The target is a bacterial YgiT-type zinc finger domain-containing protein.

Target sequence: MLCDICGSEGVKVRQITRTYGKGKDLLVIENIPVITCTHCGESYLTAETLHRIQQIKTNRKNLAVERPVEVASFGS

Starting nanobody (VHH), numbered sequentially along the chain: QLQLVESGGGLVQAGGSMRLSCAASGTTSLNSTGWHRQAPGKQRELVAKIEDGHIGWDDSVKGRFTISRDNTKNTVYLQMNSLKVEDTAVYYCAAEPDDDPFRDYWGQGTQVTVSS

Backbone model:
Amino acid sequence: MLCDICGSEGVKVRQITRTYGKGKDLLVIENIPVITCTHCGESYLTAETLHRIQQIKTNRKNLAVERPVEVASFGS
Amino acid sequence: QLQLVESGGGLVQAGGSMRLSCAASGTTSLNSTGWHRQAPGKQRELVAKIEDGHIGWDDSVKGRFTISRDNTKNTVYLQMNSLKVEDTAVYYCAAEPDDDPFRDYWGQGTQVTVSS
Repeated sequence: MLCDICGSEGVKVRQITRTYGKGKDLLVIENIPVITCTHCGESYLTAETLHRIQQIKTNRKNLAVERPVEVASFGS
Repeated sequence: QLQLVESGGGLVQAGGSMRLSCAASGTTSLNSTGWHRQAPGKQRELVAKIEDGHIGWDDSVKGRFTISRDNTKNTVYLQMNSLKVEDTAVYYCAAEPDDDPFRDYWGQGTQVTVSS
């Protein structure tokens, strides 16, 4: 697999978790695959990953499950 | 309210280069920002996007277009190199604010015309 930015070999795929929104509208998307190049140090998302993130955001009622989460405010 | 203003479009010869700019106003931290385009008779399609700091682009522009962001000016750029006639389209800036990432905001569009 070649890096889409610099063309070098040595890309790795790592998974990240991202939160969207706040409060009652909070959405968490887990296991987002991020491609990281060991040569140039850049990281990027494939077009497929970008489309999937958007699909989850627009259809969260069918694609996400509810789980209780603890929320702490740093300053209050 | 988040507002997006594109600039930089116009006429360019095939093989040439052009840089588009999109200035965001409304003092909004952005979850994502990027570019889409709509060619005559086609649907609007993704060109390039920065999603939570990660760049992504459509395969048709890979290696020719570069997206970047200047956080101090709250501006995103699209550098287009090696332009082809099929790149002719209206280019739209799009963004999602951090506090409303489920709604896309769009600019007015800027025409890019690539002549042979």

All structures and effects on binding described here are computed, not measured.

The predicted binding call for I55T with G56A is a loss. In the starting binder, Ile55 makes a backbone-to-backbone hydrogen bond with target Leu45, and Gly56 grazes target Leu45 and Leu50. The mutations may disturb this backbone pairing, but the candidate cannot be placed reliably and their effects cannot be separated. The starting design remains the incumbent.

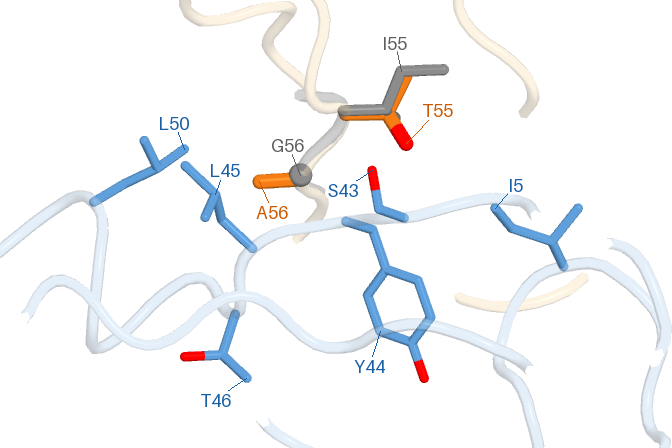
I55T and G56A near target Tyr44, Leu45 and Leu50, with old side chains in gray, new ones in orange and target residues in blue. Each close-up shows one of several predicted models, with close polar atoms joined by dashes; a bond that most other predictions lack is treated as absent in the text.

For N31D with E51S, the computed binding outlook is strongly negative. Binder Asn31, in CDR1, hydrogen-bonds to target Arg18, while binder Glu51, in CDR2, hydrogen-bonds to target Tyr20 and rests against Leu45 and Leu50. Serine is probably too short to do the glutamate's work, though no dependable structure confirms this.

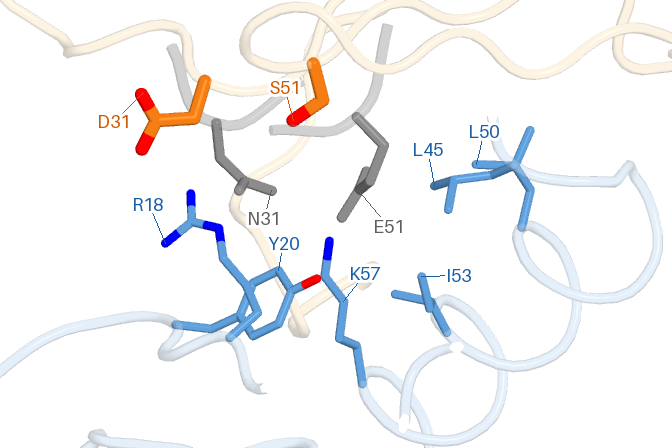
N31D and E51S overlaid on the earlier design's pose, near target Arg18, Tyr20 and Leu50.

Modeling F102L suggests that it impairs binding. Phe102, in the binder's CDR3, lies against target Tyr20, Leu27 and Lys57. Leucine is also hydrophobic but lacks the broad, flat ring, so shape may matter here. Its own contacts are uncertain.

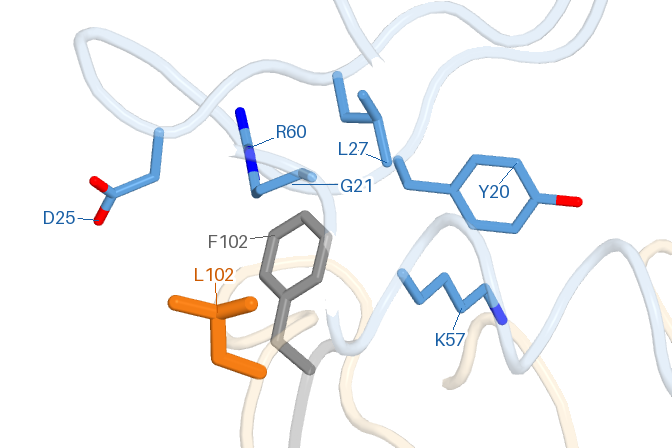
F102L among target Tyr20, Leu27 and Lys57.

The G56L candidate's affinity is estimated to be far lower than the incumbent's. Binder Gly56 directly follows the residue that pairs with the backbone of target Leu45. A branched side chain could crowd that close approach or change the local backbone shape, although the prediction settles on no clear binding arrangement.

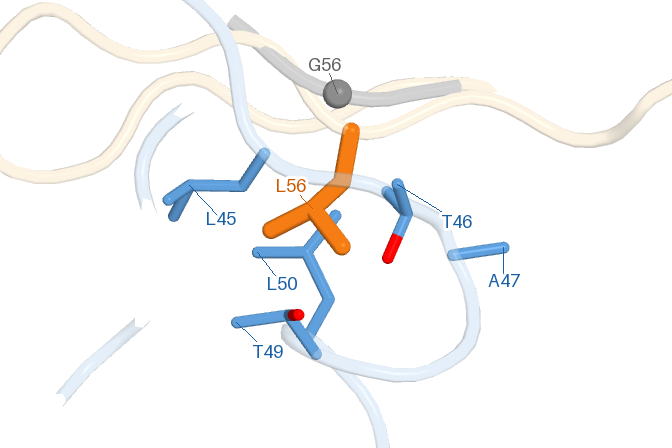
G56L overlaid on the earlier design's pose, beside target Leu45, Thr46 and Leu50.

Following D52G, the target is expected to be bound better than by the incumbent. Asp52, in the binder's CDR2, forms a salt bridge with target Arg18, which glycine only brushes. Binder His54 also loses its hydrogen bond to target Ser43. These losses do not explain the gain, though glycine may let the loop turn with less strain. D52G is carried forward.

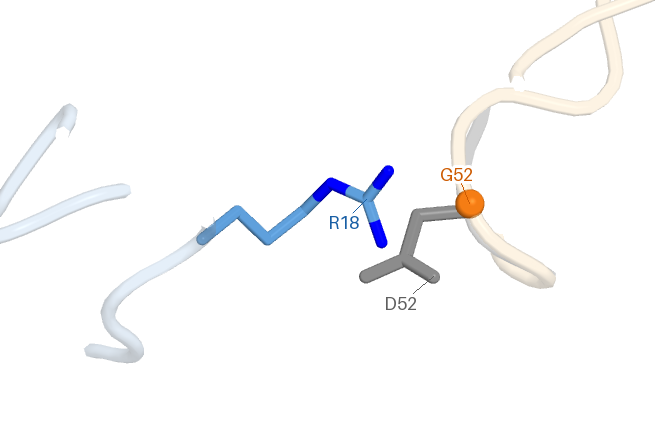
D52G beside target Arg18.

The predicted binding call for N31Q is no change. Binder Gln31 keeps the asparagine's contact with target Tyr20 but drops its hydrogen bond to Arg18. Elsewhere, binder Pro101 gains a backbone hydrogen bond to target Lys57, which may compensate. The incumbent keeps Asn31.

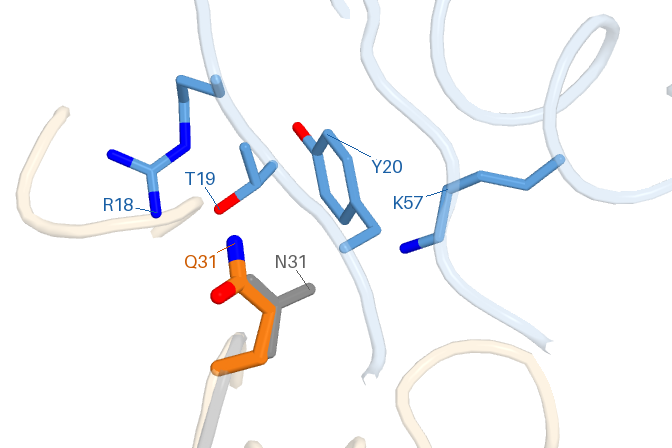
N31Q near target Arg18, Tyr20 and Lys57.

For G56Y, the modeled binding outlook is negative. The new ring lies against target Thr46, Ala47 and Leu50, and binder His54 picks up contacts with target Ile16 and Ser43. However, binder Glu51 leaves target Ile53 and switches its salt bridge from Lys57 to Arg18. The added contact apparently does not repay the cost of accommodating a side chain here.

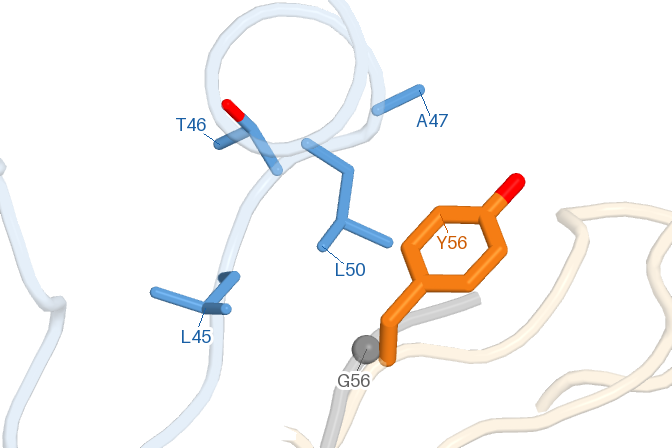
G56Y beside target Thr46, Ala47 and Leu50.

When E51R is modeled, it appears to impair binding severely. The incumbent's Glu51 hydrogen-bonds to target Tyr20, lies against Leu45, Leu50 and Ile53, and forms a salt bridge with Lys57. No trustworthy placement emerges for the candidate, but a longer, positive side chain would plausibly fit poorly and be repelled by target Arg18 and Lys57.

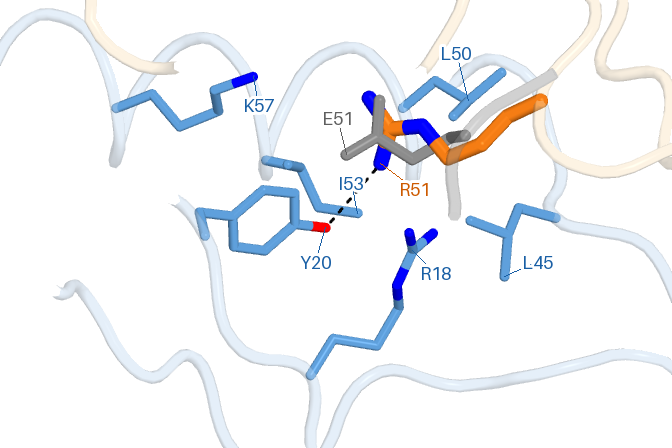
E51R among target Arg18, Tyr20, Ile53 and Lys57.

The affinity of the F102D candidate is estimated to be lower than the incumbent's. The binder loses the ring's contacts with target Leu27 and Lys57 and brings a negative charge close to target Asp25. Lost packing and repulsion probably both contribute, and a restored hydrogen bond from binder His54 to target Ser43 does not make up for them.

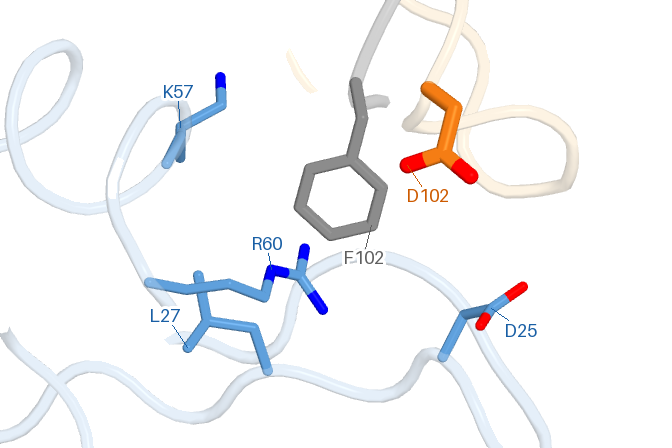
F102D near target Asp25, Leu27 and Lys57.

After G56S, the target is predicted to be bound far worse than by the incumbent. Binder Ser56 hydrogen-bonds to the backbone of target Leu45 and Thr46 and contacts Leu45 and Leu50, which by itself looks favorable. Yet, as with G56Y, binder Glu51 leaves target Ile53 and Lys57 for Arg18. Since serine fares worse than tyrosine, bulk alone cannot be the problem, and the position may need a backbone geometry that suits glycine.

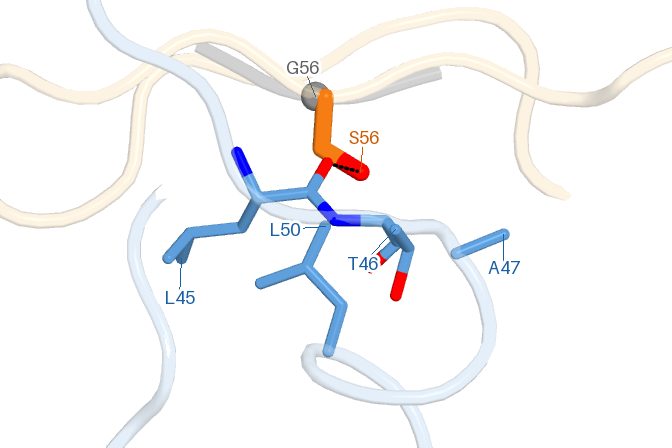
G56S beside target Leu45, Thr46 and Leu50.

The computed binding call for G56Q with W57I is a large loss. Along with the glycine, the binder gives up Trp57, whose ring covers target Asp4, Ile5 and Tyr44. The new contacts cannot be read with confidence. Other mutations of Gly56 suggest that G56Q could be enough to cause the drop, so the effect of isoleucine stays unknown.

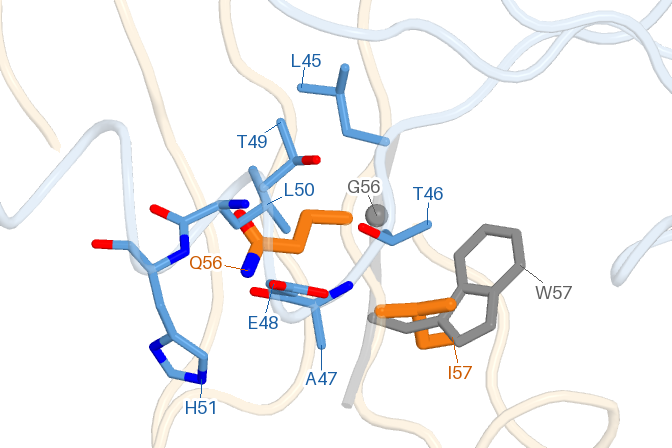
G56Q and W57I overlaid on the earlier design's pose, near target Leu45, Ala47 and Leu50.

For I55W, the predicted binding outlook is negative. Binder Trp55 preserves the backbone hydrogen bond with target Leu45, but its side chain meets target Ile5, whereas isoleucine meets Tyr44. The compact, beta-branched isoleucine may better support an extended backbone alongside the target.

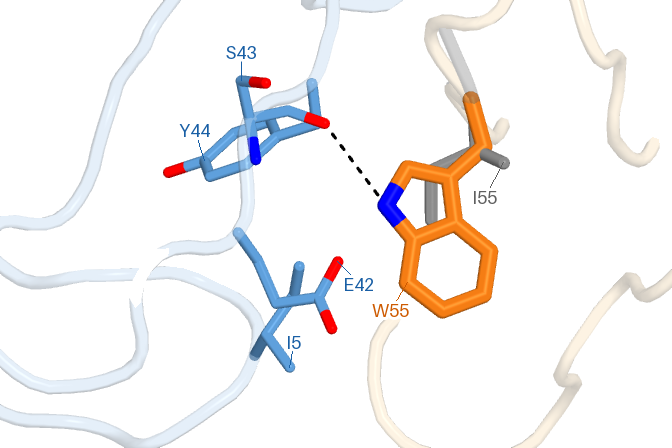
I55W near target Ile5 and Tyr44.

N31D, modeled alone, appears to leave binding about the same. Binder Asp31 keeps the contact with target Tyr20 and turns the hydrogen bond to Arg18 into a salt bridge. Binder Glu51 also pairs with target Arg18, giving up Lys57, which gains a hydrogen bond to the backbone of binder Pro101. The mutation is not kept. Its neutrality points to E51S as the likelier cause of the earlier paired loss, although that candidate still carried Asp52.

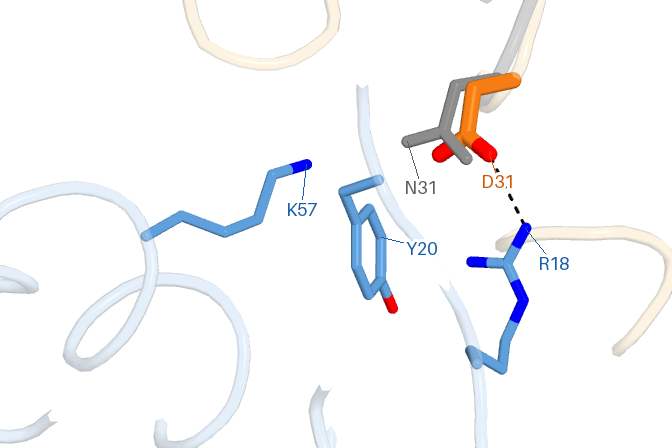
N31D beside target Arg18, Tyr20 and Lys57.

The W57Y candidate's affinity is estimated to be higher than the incumbent's. Binder Tyr57 retains the tryptophan's contact with target Ile5 but not those with Asp4 and Tyr44, while binder Pro101 gains its backbone hydrogen bond to target Lys57. That bond also appears in candidates that do not improve, so the contacts leave the gain unexplained. The smaller ring may simply fit more easily. W57Y joins D52G in the incumbent.

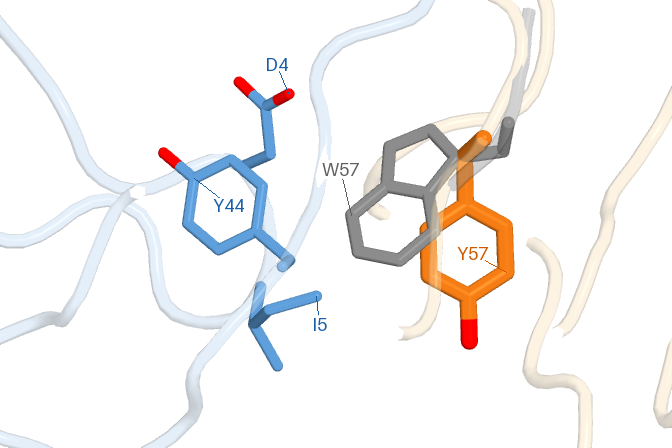
W57Y near target Asp4, Ile5 and Tyr44.

With N31Q on this new background, the target is expected to be bound about as well as by the incumbent. Binder Gln31 again stays against target Tyr20 and loses the hydrogen bond to Arg18, this time with nothing gained elsewhere. That bond therefore seems dispensable. The incumbent is unchanged.

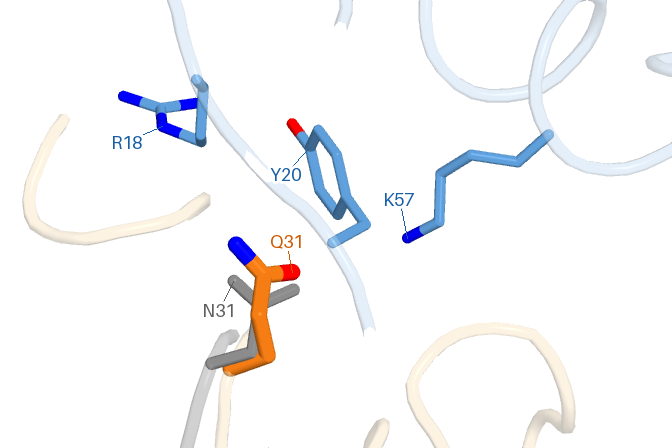
N31Q with target Arg18, Tyr20 and Lys57.

The predicted binding call for N31Q with D104T is a gain. Binder Gln31 still touches target Tyr20 and now hydrogen-bonds to Lys57. In CDR3, binder Thr104 only skims target Gln54, as the aspartate does, but binder Glu96 gains a hydrogen bond to that glutamine. Since N31Q alone is neutral, the gain seems to require D104T, either by itself or in concert with Gln31. Removing a negative charge from the loop may help Glu96 settle. Both mutations are carried forward.

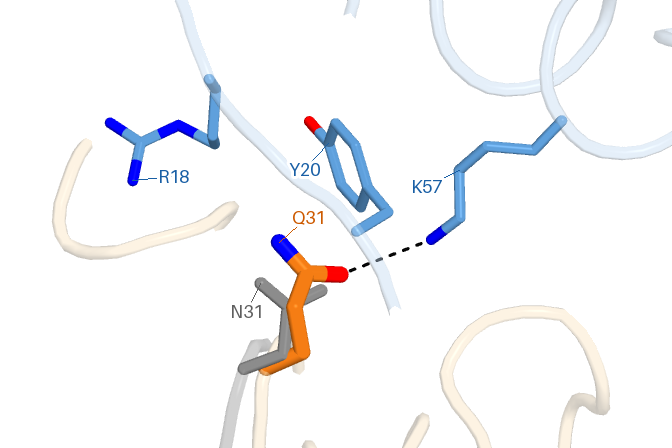
N31Q among target Arg18, Tyr20 and Lys57.

For P101L, the computed binding outlook is negative. Binder Pro101 sits against target Tyr20 and Gly21 and makes a backbone hydrogen bond to Lys57. Leucine touches the same residues but loses the bond. Binder Gln31 also loses its bond to target Lys57, and binder Phe102 comes off target Tyr20 and Leu27. Proline's rigidity probably holds CDR3 in a shape that serves its neighbors.

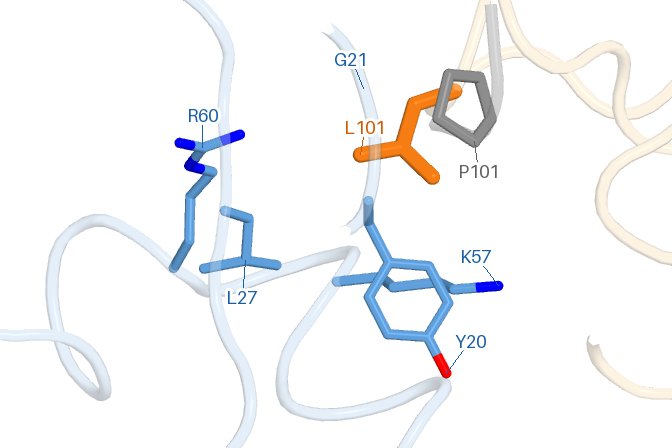
P101L near target Tyr20, Gly21 and Lys57.

Modeled together, E96Y and F102N appear to impair binding greatly. Binder Glu96 has a salt bridge with target Lys57 and a hydrogen bond to Gln54, whereas tyrosine hardly reaches Gln54. Binder Phe102 nestles among target Tyr20, Leu27, Lys57 and Arg60, whereas asparagine makes only glancing contact with Asp25 and Arg60. The backbone bond from binder Pro101 disappears too. CDR3 thus loses both charge pairing and packing, and the drop cannot be assigned to either mutation alone.

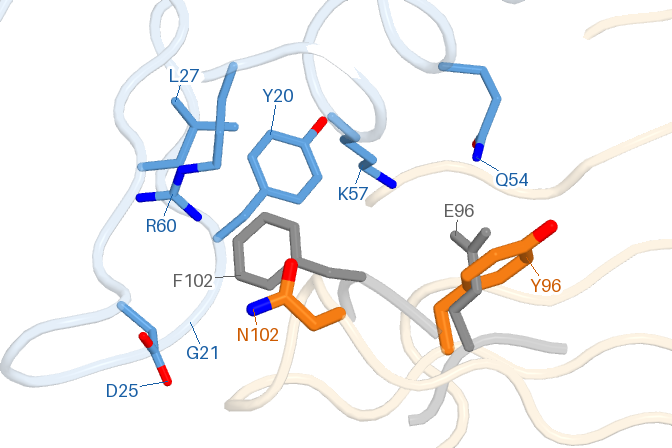
E96Y and F102N near target Tyr20, Gln54, Lys57 and Arg60.

The affinity of the Q31Y candidate is estimated to be lower than the incumbent's. Binder Tyr31 hydrogen-bonds to target Arg18 and Tyr20 but gives up the glutamine's bond to Lys57. Binder Glu51 also loses contact with target Ile53, and binder Glu96 loses its bond to target Gln54. The ring may gain its local contacts at the expense of the fit along the target's helix.

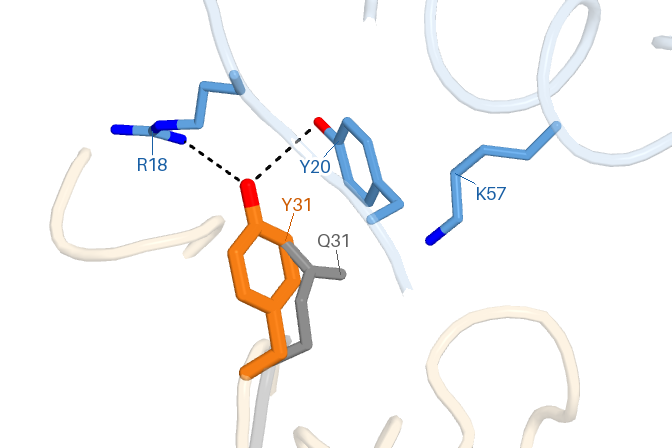
Q31Y beside target Arg18, Tyr20 and Lys57.

The best design in the series carries N31Q, D52G, W57Y and D104T. It is predicted to bind far better than the starting design, and its interface is modeled with confidence.

Final sequence: QLQLVESGGGLVQAGGSMRLSCAASGTTSLQSTGWHRQAPGKQRELVAKIEGGHIGYDDSVKGRFTISRDNTKNTVYLQMNSLKVEDTAVYYCAAEPDDDPFRTYWGQGTQVTVSS

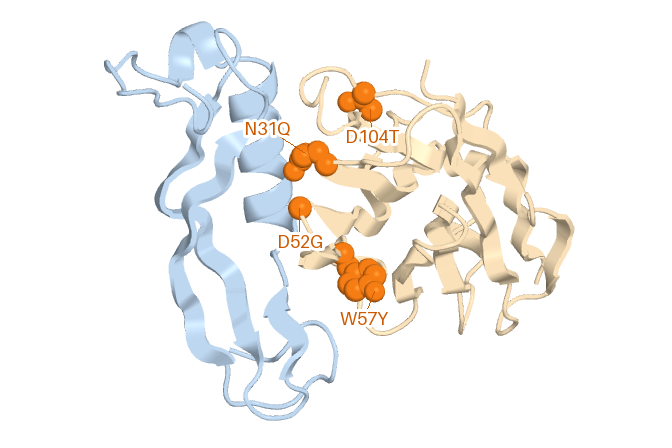
The whole final complex, with the target in pale blue, the binder in pale orange and the side chains that differ from the start as orange spheres.

The predictions favor a binder whose CDR2 runs closely alongside target Leu45. Binder Ile55 supplies the backbone pairing, and Gly56 outranks every replacement tried, small or large. Binder Glu51 offers a polar tip to target Tyr20 while lying against Leu45, Leu50 and Ile53. Glycine is preferred to aspartate at binder position 52, where the final design makes a backbone hydrogen bond to target Arg18, and tyrosine is preferred to tryptophan at position 57, against target Ile5. Other contacts are present but untested: binder His54 with target Arg18, Val34, Ser43 and Leu45, binder Leu46 and Lys49 with target Leu50, and binder Lys62 with target Asp4.

Around target Tyr20 and Lys57, the favored binder has a rigid Pro101, an aromatic Phe102 and, on less direct evidence, an acidic Glu96. Binder position 31 accepts asparagine, aspartate or glutamine, with glutamine in the best design alongside a neutral Thr104. The predictions argue against any side chain at binder position 56, a positive charge at 51, a large ring at 31 or 55, and giving up the proline or phenylalanine in CDR3. They also caution against judging a mutation by the contacts it adds, since a new hydrogen bond can accompany a poorer fit elsewhere.